Interviewer: The surface in question is the end of a strand, the loop after it, and a short helix and tail on an AMP-binding enzyme C-terminal domain-containing protein from Acidobacteriota. A nanobody covers it.

The target is: MATGDKFFCDSEGYYHYCGRADDMLKVAGMWVSPMEVENALLGHPYIAEAAVVGATDERGLSYSVAHVVLRGNAQGSEKLAAEICEHVKARLVSYKVPREVRFCAELPKTVTGKIQRFKLRGA

The starting nanobody is: QVQLQESGGGLVQAGGSLRLSCAASGRGFSLYVIGWFRQAPGKEREFVAAISGYGGRTKYVDSVKGRFTISRDNSKNTVYLEMNSLKPEDTAVYYCGASGWDDLPNFGADTVNYWGQGTQVTVSS

Structure prediction before any mutation:
């Protein structure tokens, strides 16, 4: 298995290429690439950094959460969170739009600057 | 990024009370999870309490539950630790630490981005 490439095995035994296997999400029975959603998020003028992770609601259904760091002195708000979701909705199919946007001061990173998404999944 | 300054430590009799303060300078205070840790001589730094940046959720180590209360005042960029019913085993240097993302259940020394310099608490019998 090549360094840097990630795969996961679904419940039917098929392997899927997803960049980083621990990052792929299943939302409403559909696969969502966090990198695709993050790229759409980074197109927003107020977003400096983004990391998309999965969560599970009380019914056991998976959904996505976008953790965002805003540029400069921009302030988070419910209004801005909704605007960010509309930005993604204009660019991606509806099931890929994050259910939740959370504003962060910083994202967890390795010493080399890579985002450590697994540290966001307990929130 | 944020800089942290502890204050309020001192010498107190067993059963007494102290209030520690962790003042933050820098941007985005309300987004940080802030917690208290303590280190007694010859021991590793241990988690005491933390408070989320959003929603005011709190977490405590079992040995301080019911005696210590963590709170925050975002208008003053300060987190407080109210310590009541102090015991000699609470003697330690107390540090505040900040994490830039909200993962309160897993908050610990390994998630802290920024540390203060510490303040000594001594509880005499």
């Amino acid at each position: 298995m090549a360094t840097g490439d990630k795969f996961f095995c679904d419940s039917e035994g098929y392997y899927h290429y997803c960049g980083r296997a621990d990052d792929m999400l299943k939302v409403a029975g559909m696969w969502v690439s966090p990198m695709e959603v993050e790229n759409a998020l980074l197109g927003h003028p107020y977003i400096a950094e983004a990391a998309v992770v999965g969560a599970t609601d009380e019914r056991g259904l998976s959904y996505s959460v976008a953790h965002v760091v805003l540029r400069g002195n921009a302030q988070g708000s419910e209004k801005l969170a909704a605007e960010i979701c509309e930005h993604v909705k204009a660019r991606l199919v509806s099931y890929k739009v994050p259910r939740e946007v959370r504003f962060c001061a910083e994202l967890p990173k390795t010493v080399t600057g890579k985002i450590q998404r697994f540290k966001l999944r307990g929130a | 990024q944020v800089q942290l300054q502890e204050s309020g430590g001192g010498l107190v009799q067993a059963g007494g009370s102290l209030r520690l303060s962790c003042a933050a300078s820098g941007r985005g205070f309300s987004l940080y999870v802030i917690g208290w840790f303590r280190q007694a001589p010859g021991k590793e730094r241990e988690f005491v309490a933390a408070i989320s940046g959003y929603g005011g959720r709190t977490k405590y180590v079992d040995s301080v539950k019911g005696r210590f209360t963590i709170s925050r005042d975002n208008s003053k960029n300060t987190v407080y630790l109210e310590m009541n019913s102090l015991k000699p085993e609470d003697t330690a240097v107390y540090y505040c630490g900040a994490s830039g993302w909200d993962d309160l259940p897993n908050f610990g020394a390994d998630t802290v981005n920024y540390w203060g310099q510490g303040t000594q608490v001594t509880v005499s019998s």

How do they meet?

Designer: Every structure here is a model and every binding outcome a prediction, with nothing measured. Numbering is sequential along each chain, not by antibody convention. In the binder's CDR1, Leu31 rests on target Cys104 and Ala105. In CDR3, Gly100 pairs backbones with the target loop, and Trp101 lies against target Leu107, Pro108 and Leu120. Binder Tyr32 and Tyr114 both hydrogen-bond to target Glu106.

Interviewer: Suppose the binder takes Gly100 to Tyr and Asp102 to Glu. Is that an upgrade?

Designer: No, a large predicted downgrade. Gly100 starts with backbone hydrogen bonds to target Ala105 and Glu106, while Asp102 only grazes target Ala123. The variant has no reliable docking position. A ring may crowd the paired backbones, though the two mutations aren't separated.

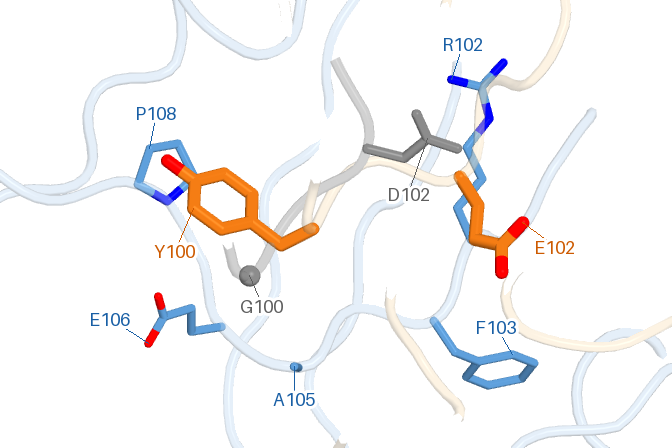
Gly100 to Tyr and Asp102 to Glu, with old side chains gray, new ones orange, and target residues including Ala105 and Glu106 blue. Only one of the repeated predictions is pictured each time, with dashes for its possible hydrogen bonds; the discussion ignores those that don't recur across predictions.

Interviewer: Are Gly100 to Ser and Asp110 to Trp tolerated without loss of affinity?

Designer: No, predicted affinity falls sharply, and no convincing complex forms. Even serine may be too big at position 100, but the bulky tryptophan could also interfere where Asp110 skims target Lys119.

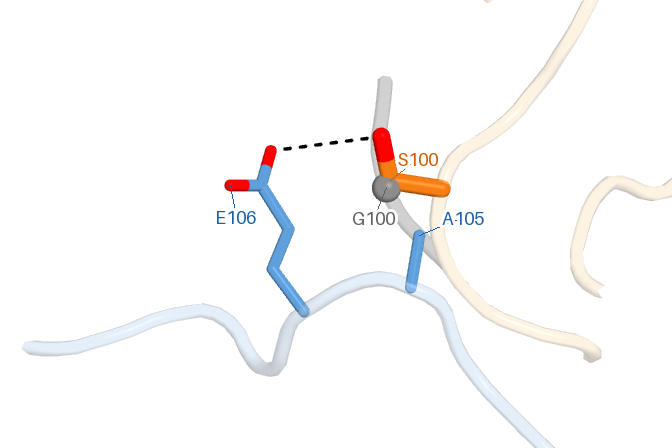
Gly100 to Ser beside target Ala105 and Glu106.

Interviewer: Good or bad for binding: Tyr32 to Ala with Trp101 to Phe?

Designer: Very bad, by prediction, and the binder's placement becomes uncertain. Alanine cannot reproduce Tyr32's hydrogen bond to target Glu106, and phenylalanine offers the target's leucines and proline less surface than tryptophan. Either loss could matter.

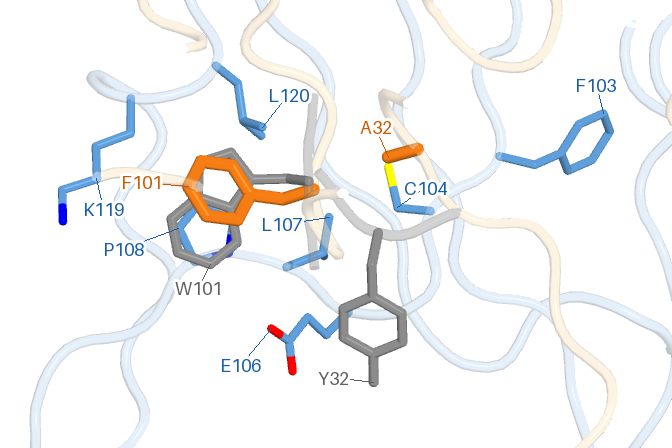
Trp101 to Phe and Tyr32 to Ala near target Glu106, Leu107, Pro108 and Leu120.

Interviewer: Would Gly28 to Arg with Asp103 to Thr be an upgrade?

Designer: Yes, a predicted upgrade. Gly28 hardly reaches target Ala105, whereas arginine hydrogen-bonds to the target backbone at Leu70, Gly72 and Ala74. Its long side chain, rich in donors, suits exposed loop carbonyls. Thr103 gives up the aspartate's contact with target Gly122. Arginine looks the likelier cause, but both mutations enter the parent sequence, the running best on which each step builds.

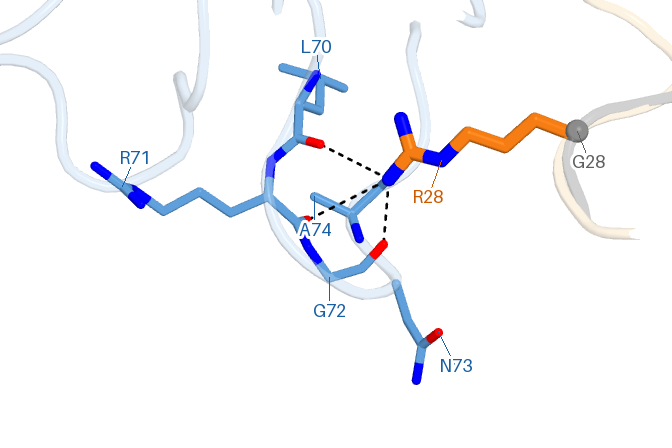
Gly28 to Arg beside the target stretch from Leu70 to Ala74.

Interviewer: Does affinity survive Leu31 to Tyr with Gly100 to Arg?

Designer: No, a heavy loss is expected. In the parent sequence, Leu31 nestles against target Phe103, Cys104 and Ala105, next to Gly100's backbone pairing. The variant can't be placed with confidence, perhaps because larger side chains hold the surfaces apart.

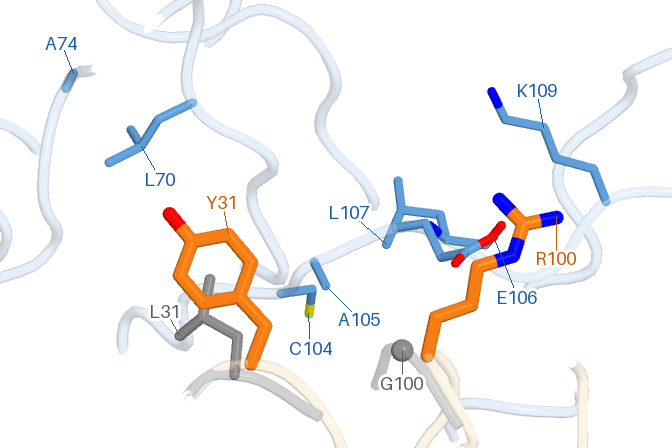
Leu31 to Tyr and Gly100 to Arg, laid onto the earlier design's pose, near target Cys104, Ala105 and Glu106.

Interviewer: Good or bad: Tyr32 to His and Tyr54 to Lys?

Designer: Neither, as predicted binding is about the same. His32 still rests on target Ala105 but lacks the hydrogen bond to Glu106, suggesting that bond is dispensable here. Binder position 54, in CDR2, has no lasting contact either way. Neither mutation is kept.

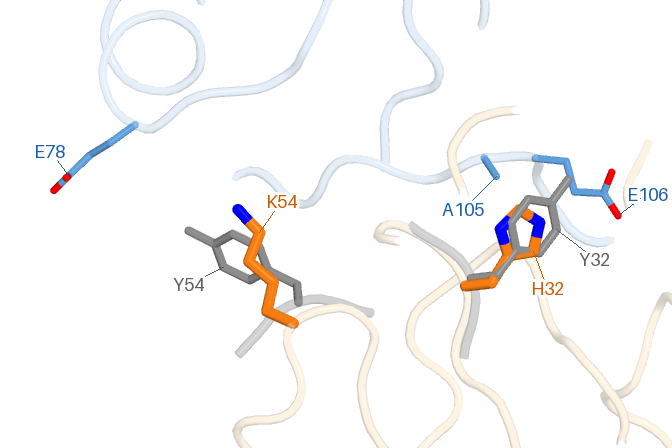
Tyr32 to His and Tyr54 to Lys with target Glu78, Ala105 and Glu106.

Interviewer: Suppose the step is Gly100 to Arg with Tyr114 to Met. An upgrade?

Designer: No, a steep computed downgrade, with no trustworthy pose. Tyr114 both leans on and hydrogen-bonds to target Glu106. Methionine has no hydroxyl for that bond, and arginine may obstruct the backbone pairing nearby.

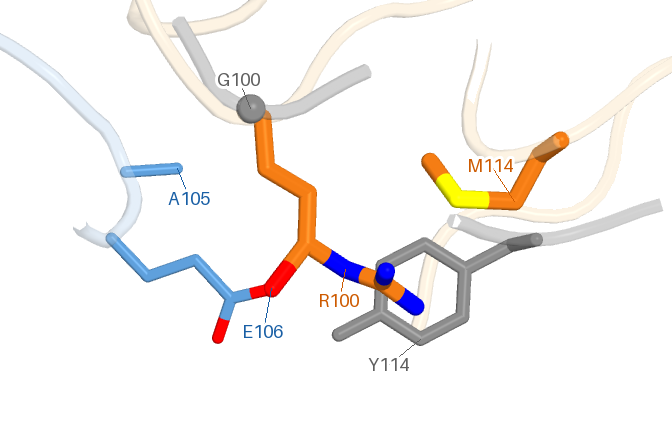
Gly100 to Arg and Tyr114 to Met beside target Ala105 and Glu106.

Interviewer: Are Arg28 to Trp, Tyr32 to Ile and Gly100 to Tyr tolerated?

Designer: No, modelled affinity drops greatly, and no clear binding mode emerges. This step puts at risk Arg28's bonds to the target backbone, along with the hold of Tyr32 and Gly100 on target Ala105 and Glu106, so blame can't be assigned.

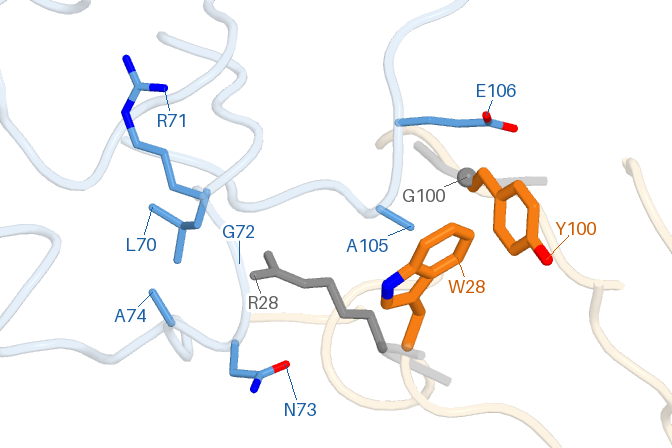
Arg28 to Trp and Gly100 to Tyr with target Leu70 through Ala74, Ala105 and Glu106.

Interviewer: Good or bad: Val33 to Gln, Ser99 to Val and Asn113 to Asp?

Designer: Good, the prediction says, and all three join the parent sequence. Their own contacts don't explain it: Asn113 only brushes target Glu106, and none of the replacements touches the target consistently. Elsewhere, binder Ser30 gains a hydrogen bond to target Gln75, while binder Tyr32 and Tyr54 settle against target Glu106 and Ser77 respectively. The mutations may reposition the binding loops.

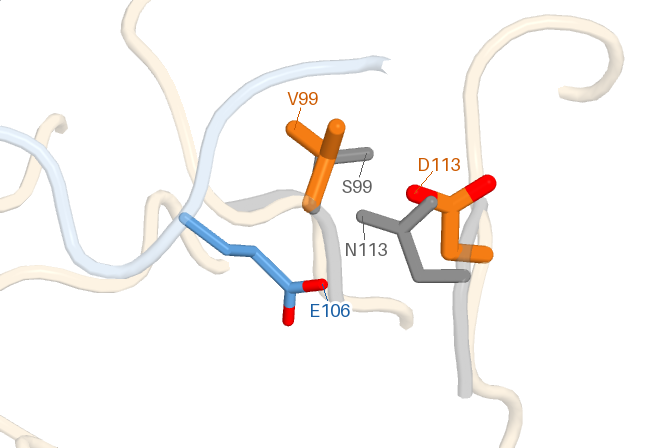
Asn113 to Asp and Ser99 to Val with target Glu106.

Interviewer: Would Ala109 to Val with Tyr114 to His be an upgrade?

Designer: No, a predicted downgrade. Binder position 109 stays out of contact. Histidine keeps the hydrogen bond to target Glu106 but loses tyrosine's packing there. The binder's Ser30 also lets go of target Gln75, and its Tyr54 leaves target Ser77 and Phe103.

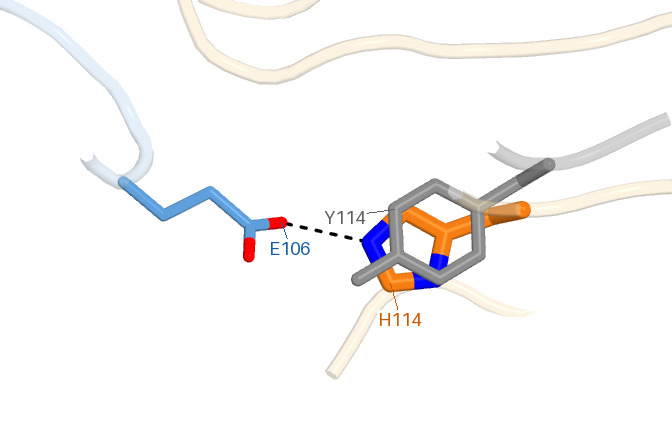
Tyr114 to His beside target Glu106.

Interviewer: Is affinity preserved with Ala109 to Val, Asp110 to Glu and Tyr114 to His?

Designer: No, it is expected to fall. Binder positions 109 and 110 make no stable contact before or after, and His114 again bonds to target Glu106 without packing. Binder Arg27 loses a hydrogen bond to target Asn73, and Tyr54 parts from target Ser77.

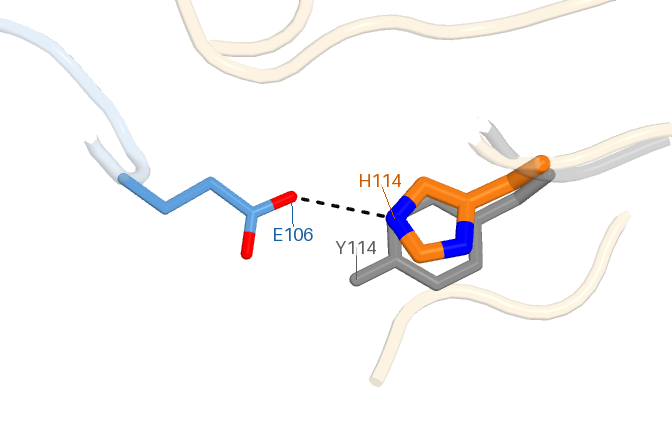
Tyr114 to His with target Glu106.

Interviewer: Good or bad: Pro105 to Gly, Ala109 to Val and Tyr114 to His?

Designer: Bad, as modelled. Binder position 105 grazes target Ala123 either way, Val109 stays clear, and His114 keeps only its hydrogen bond. A new salt bridge from binder Asp102 to target Arg102 apparently doesn't compensate, with the binder's Ser30 and Tyr54 contacts gone again.

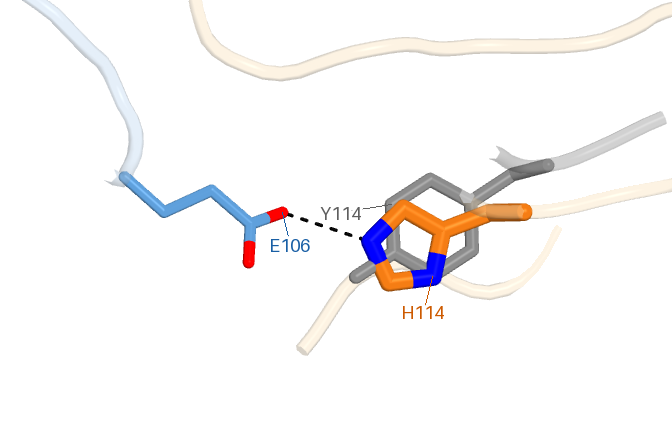
Tyr114 to His near target Glu106.

Interviewer: Suppose Ile34 to Met accompanies Tyr114 to His. Is that an upgrade?

Designer: No, a computed downgrade. Binder position 34 has no regular contact in either form. Here His114 both bonds to and packs against target Glu106, so lost packing can't be the whole explanation. The binder's Ser30 and Tyr54 contacts still disappear.

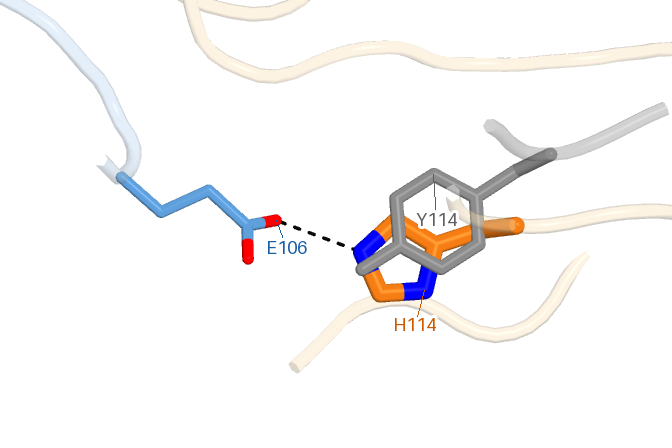
Target Glu106 alongside Tyr114 to His.

Interviewer: Is Thr103 to Leu with Tyr114 to His tolerated?

Designer: No, predicted affinity drops. Binder position 103 trades a faint touch on target Ala123 for one on Lys119. His114 keeps both kinds of contact, but binder Arg27 and Ser30 lose their hydrogen bonds. In all these His114 variants, Tyr54 leaves target Ser77 and Trp101 gains contact with target Glu106. I infer that histidine shifts how the binder sits, though it never appears alone.

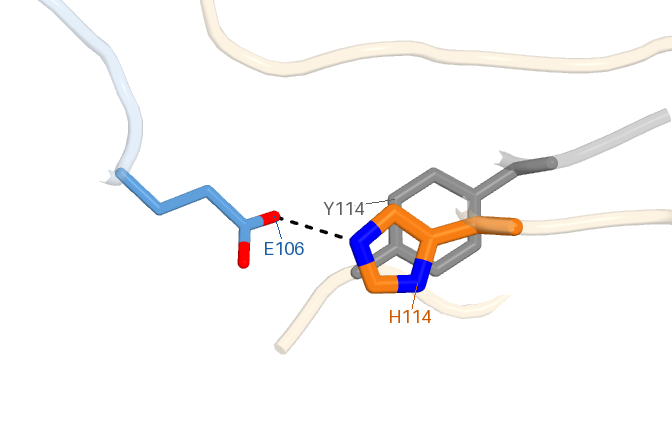
Tyr114 to His shown with target Glu106.

Interviewer: Good or bad: Leu31 to Phe, Tyr32 to Asn and Arg57 to Lys?

Designer: Very bad, in the prediction. Phe31 keeps leucine's contacts and adds target Gln75 and Gly76, but Asn32 scarcely reaches target Ala105 and abandons Glu106. Lys57 leaves a positive charge near target Arg102, as before. Binder Arg27 and Ser30 lose their hydrogen bonds, and Tyr114 its packing. Losing the ring at 32 is a plausible cause, though Phe31 may contribute.

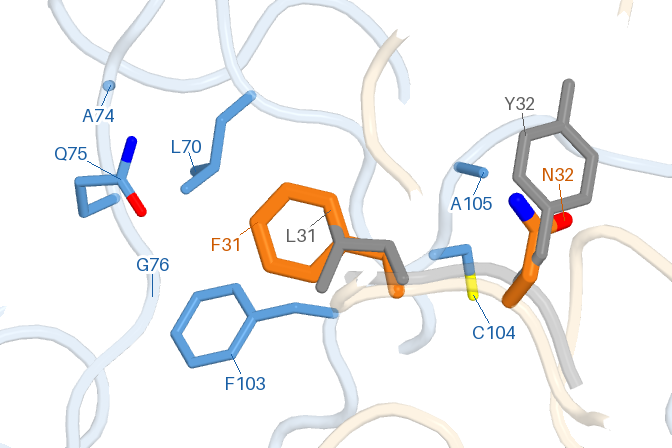
Leu31 to Phe and Tyr32 to Asn near target Gln75, Gly76 and Phe103 through Ala105.

Interviewer: Would Gly100 to His with Thr103 to Trp be an upgrade?

Designer: No, a major predicted downgrade, without a dependable pose. Thr103 only skims target Ala123, so I suspect disruption of Gly100's backbone pairing, though tryptophan's bulk could also matter.

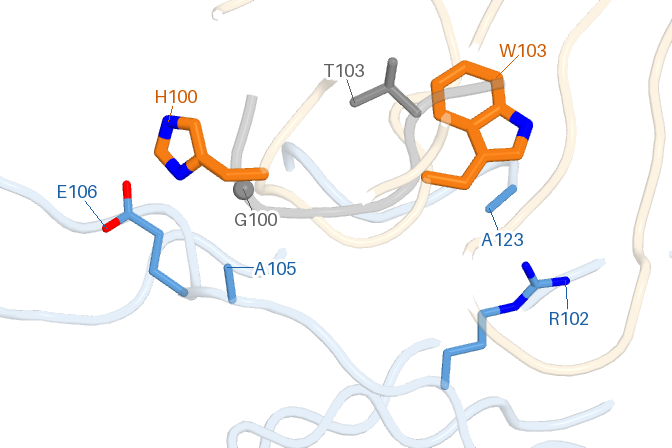
Gly100 to His and Thr103 to Trp with target Arg102, Ala105, Glu106 and Ala123.

Interviewer: Does affinity hold with Arg28 to Thr, Tyr54 to Phe and Asp113 to Leu?

Designer: No, it is predicted to decline. Threonine loses arginine's bonds to the target backbone at Leu70 and Gly72, probably for lack of reach. Phe54 keeps target Ser77 and Phe103 and adds Glu78. Leu113 now presses on target Glu106, while binder Tyr32 and Tyr114 stop packing there, possibly displaced. Binder Ser30 also loses its bond.

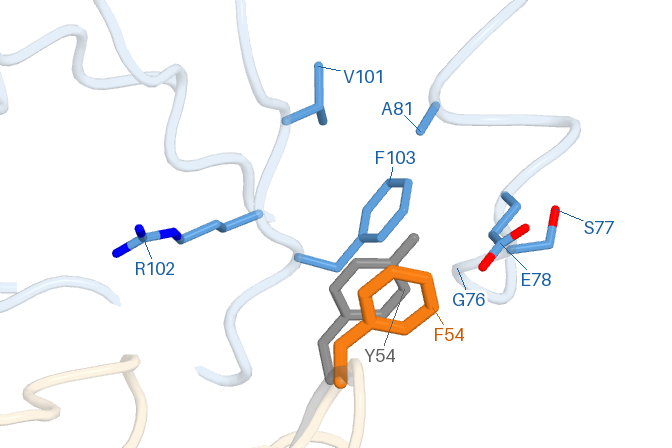
Tyr54 to Phe near target Ser77, Glu78 and Phe103.

Interviewer: Which design comes out best overall?

Designer: The one carrying Gly28 to Arg, Val33 to Gln, Ser99 to Val, Asp103 to Thr and Asn113 to Asp. It is predicted to bind far better than the start, with moderate confidence in its interface.

Its sequence is: QVQLQESGGGLVQAGGSLRLSCAASGRRFSLYQIGWFRQAPGKEREFVAAISGYGGRTKYVDSVKGRFTISRDNSKNTVYLEMNSLKPEDTAVYYCGAVGWDTLPNFGADTVDYWGQGTQVTVSS

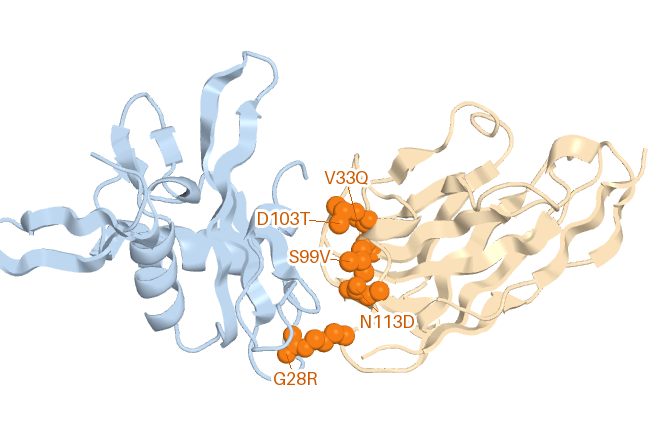
The whole final complex, with the target pale blue, the binder pale orange, and side chains that differ from the start as orange spheres.

Interviewer: So what does this target want from a binder?

Designer: The predictions favor a close fit around target Ala105 and Glu106: glycine at binder position 100 for backbone pairing, tyrosine at 114, and a ring at 32, where histidine also appears acceptable. Beside these, binder Leu31 and Trp101 cover largely nonpolar patches.

They also favor a long hydrogen-bond donor, arginine, at binder position 28, reaching the target backbone at Leu70 and Gly72. Binder Arg27 and Ser30 add bonds to target Asn73 and Gln75, and Tyr54 lays a ring against target Ser77 and Phe103.

They argue against replacing Gly100, putting histidine at 114, or trading the ring at 32 for a small or aliphatic side chain. Because the mutations come in groups, each preference is an inference. Across these steps, extra contacts don't improve predicted binding when they come at the cost of that network.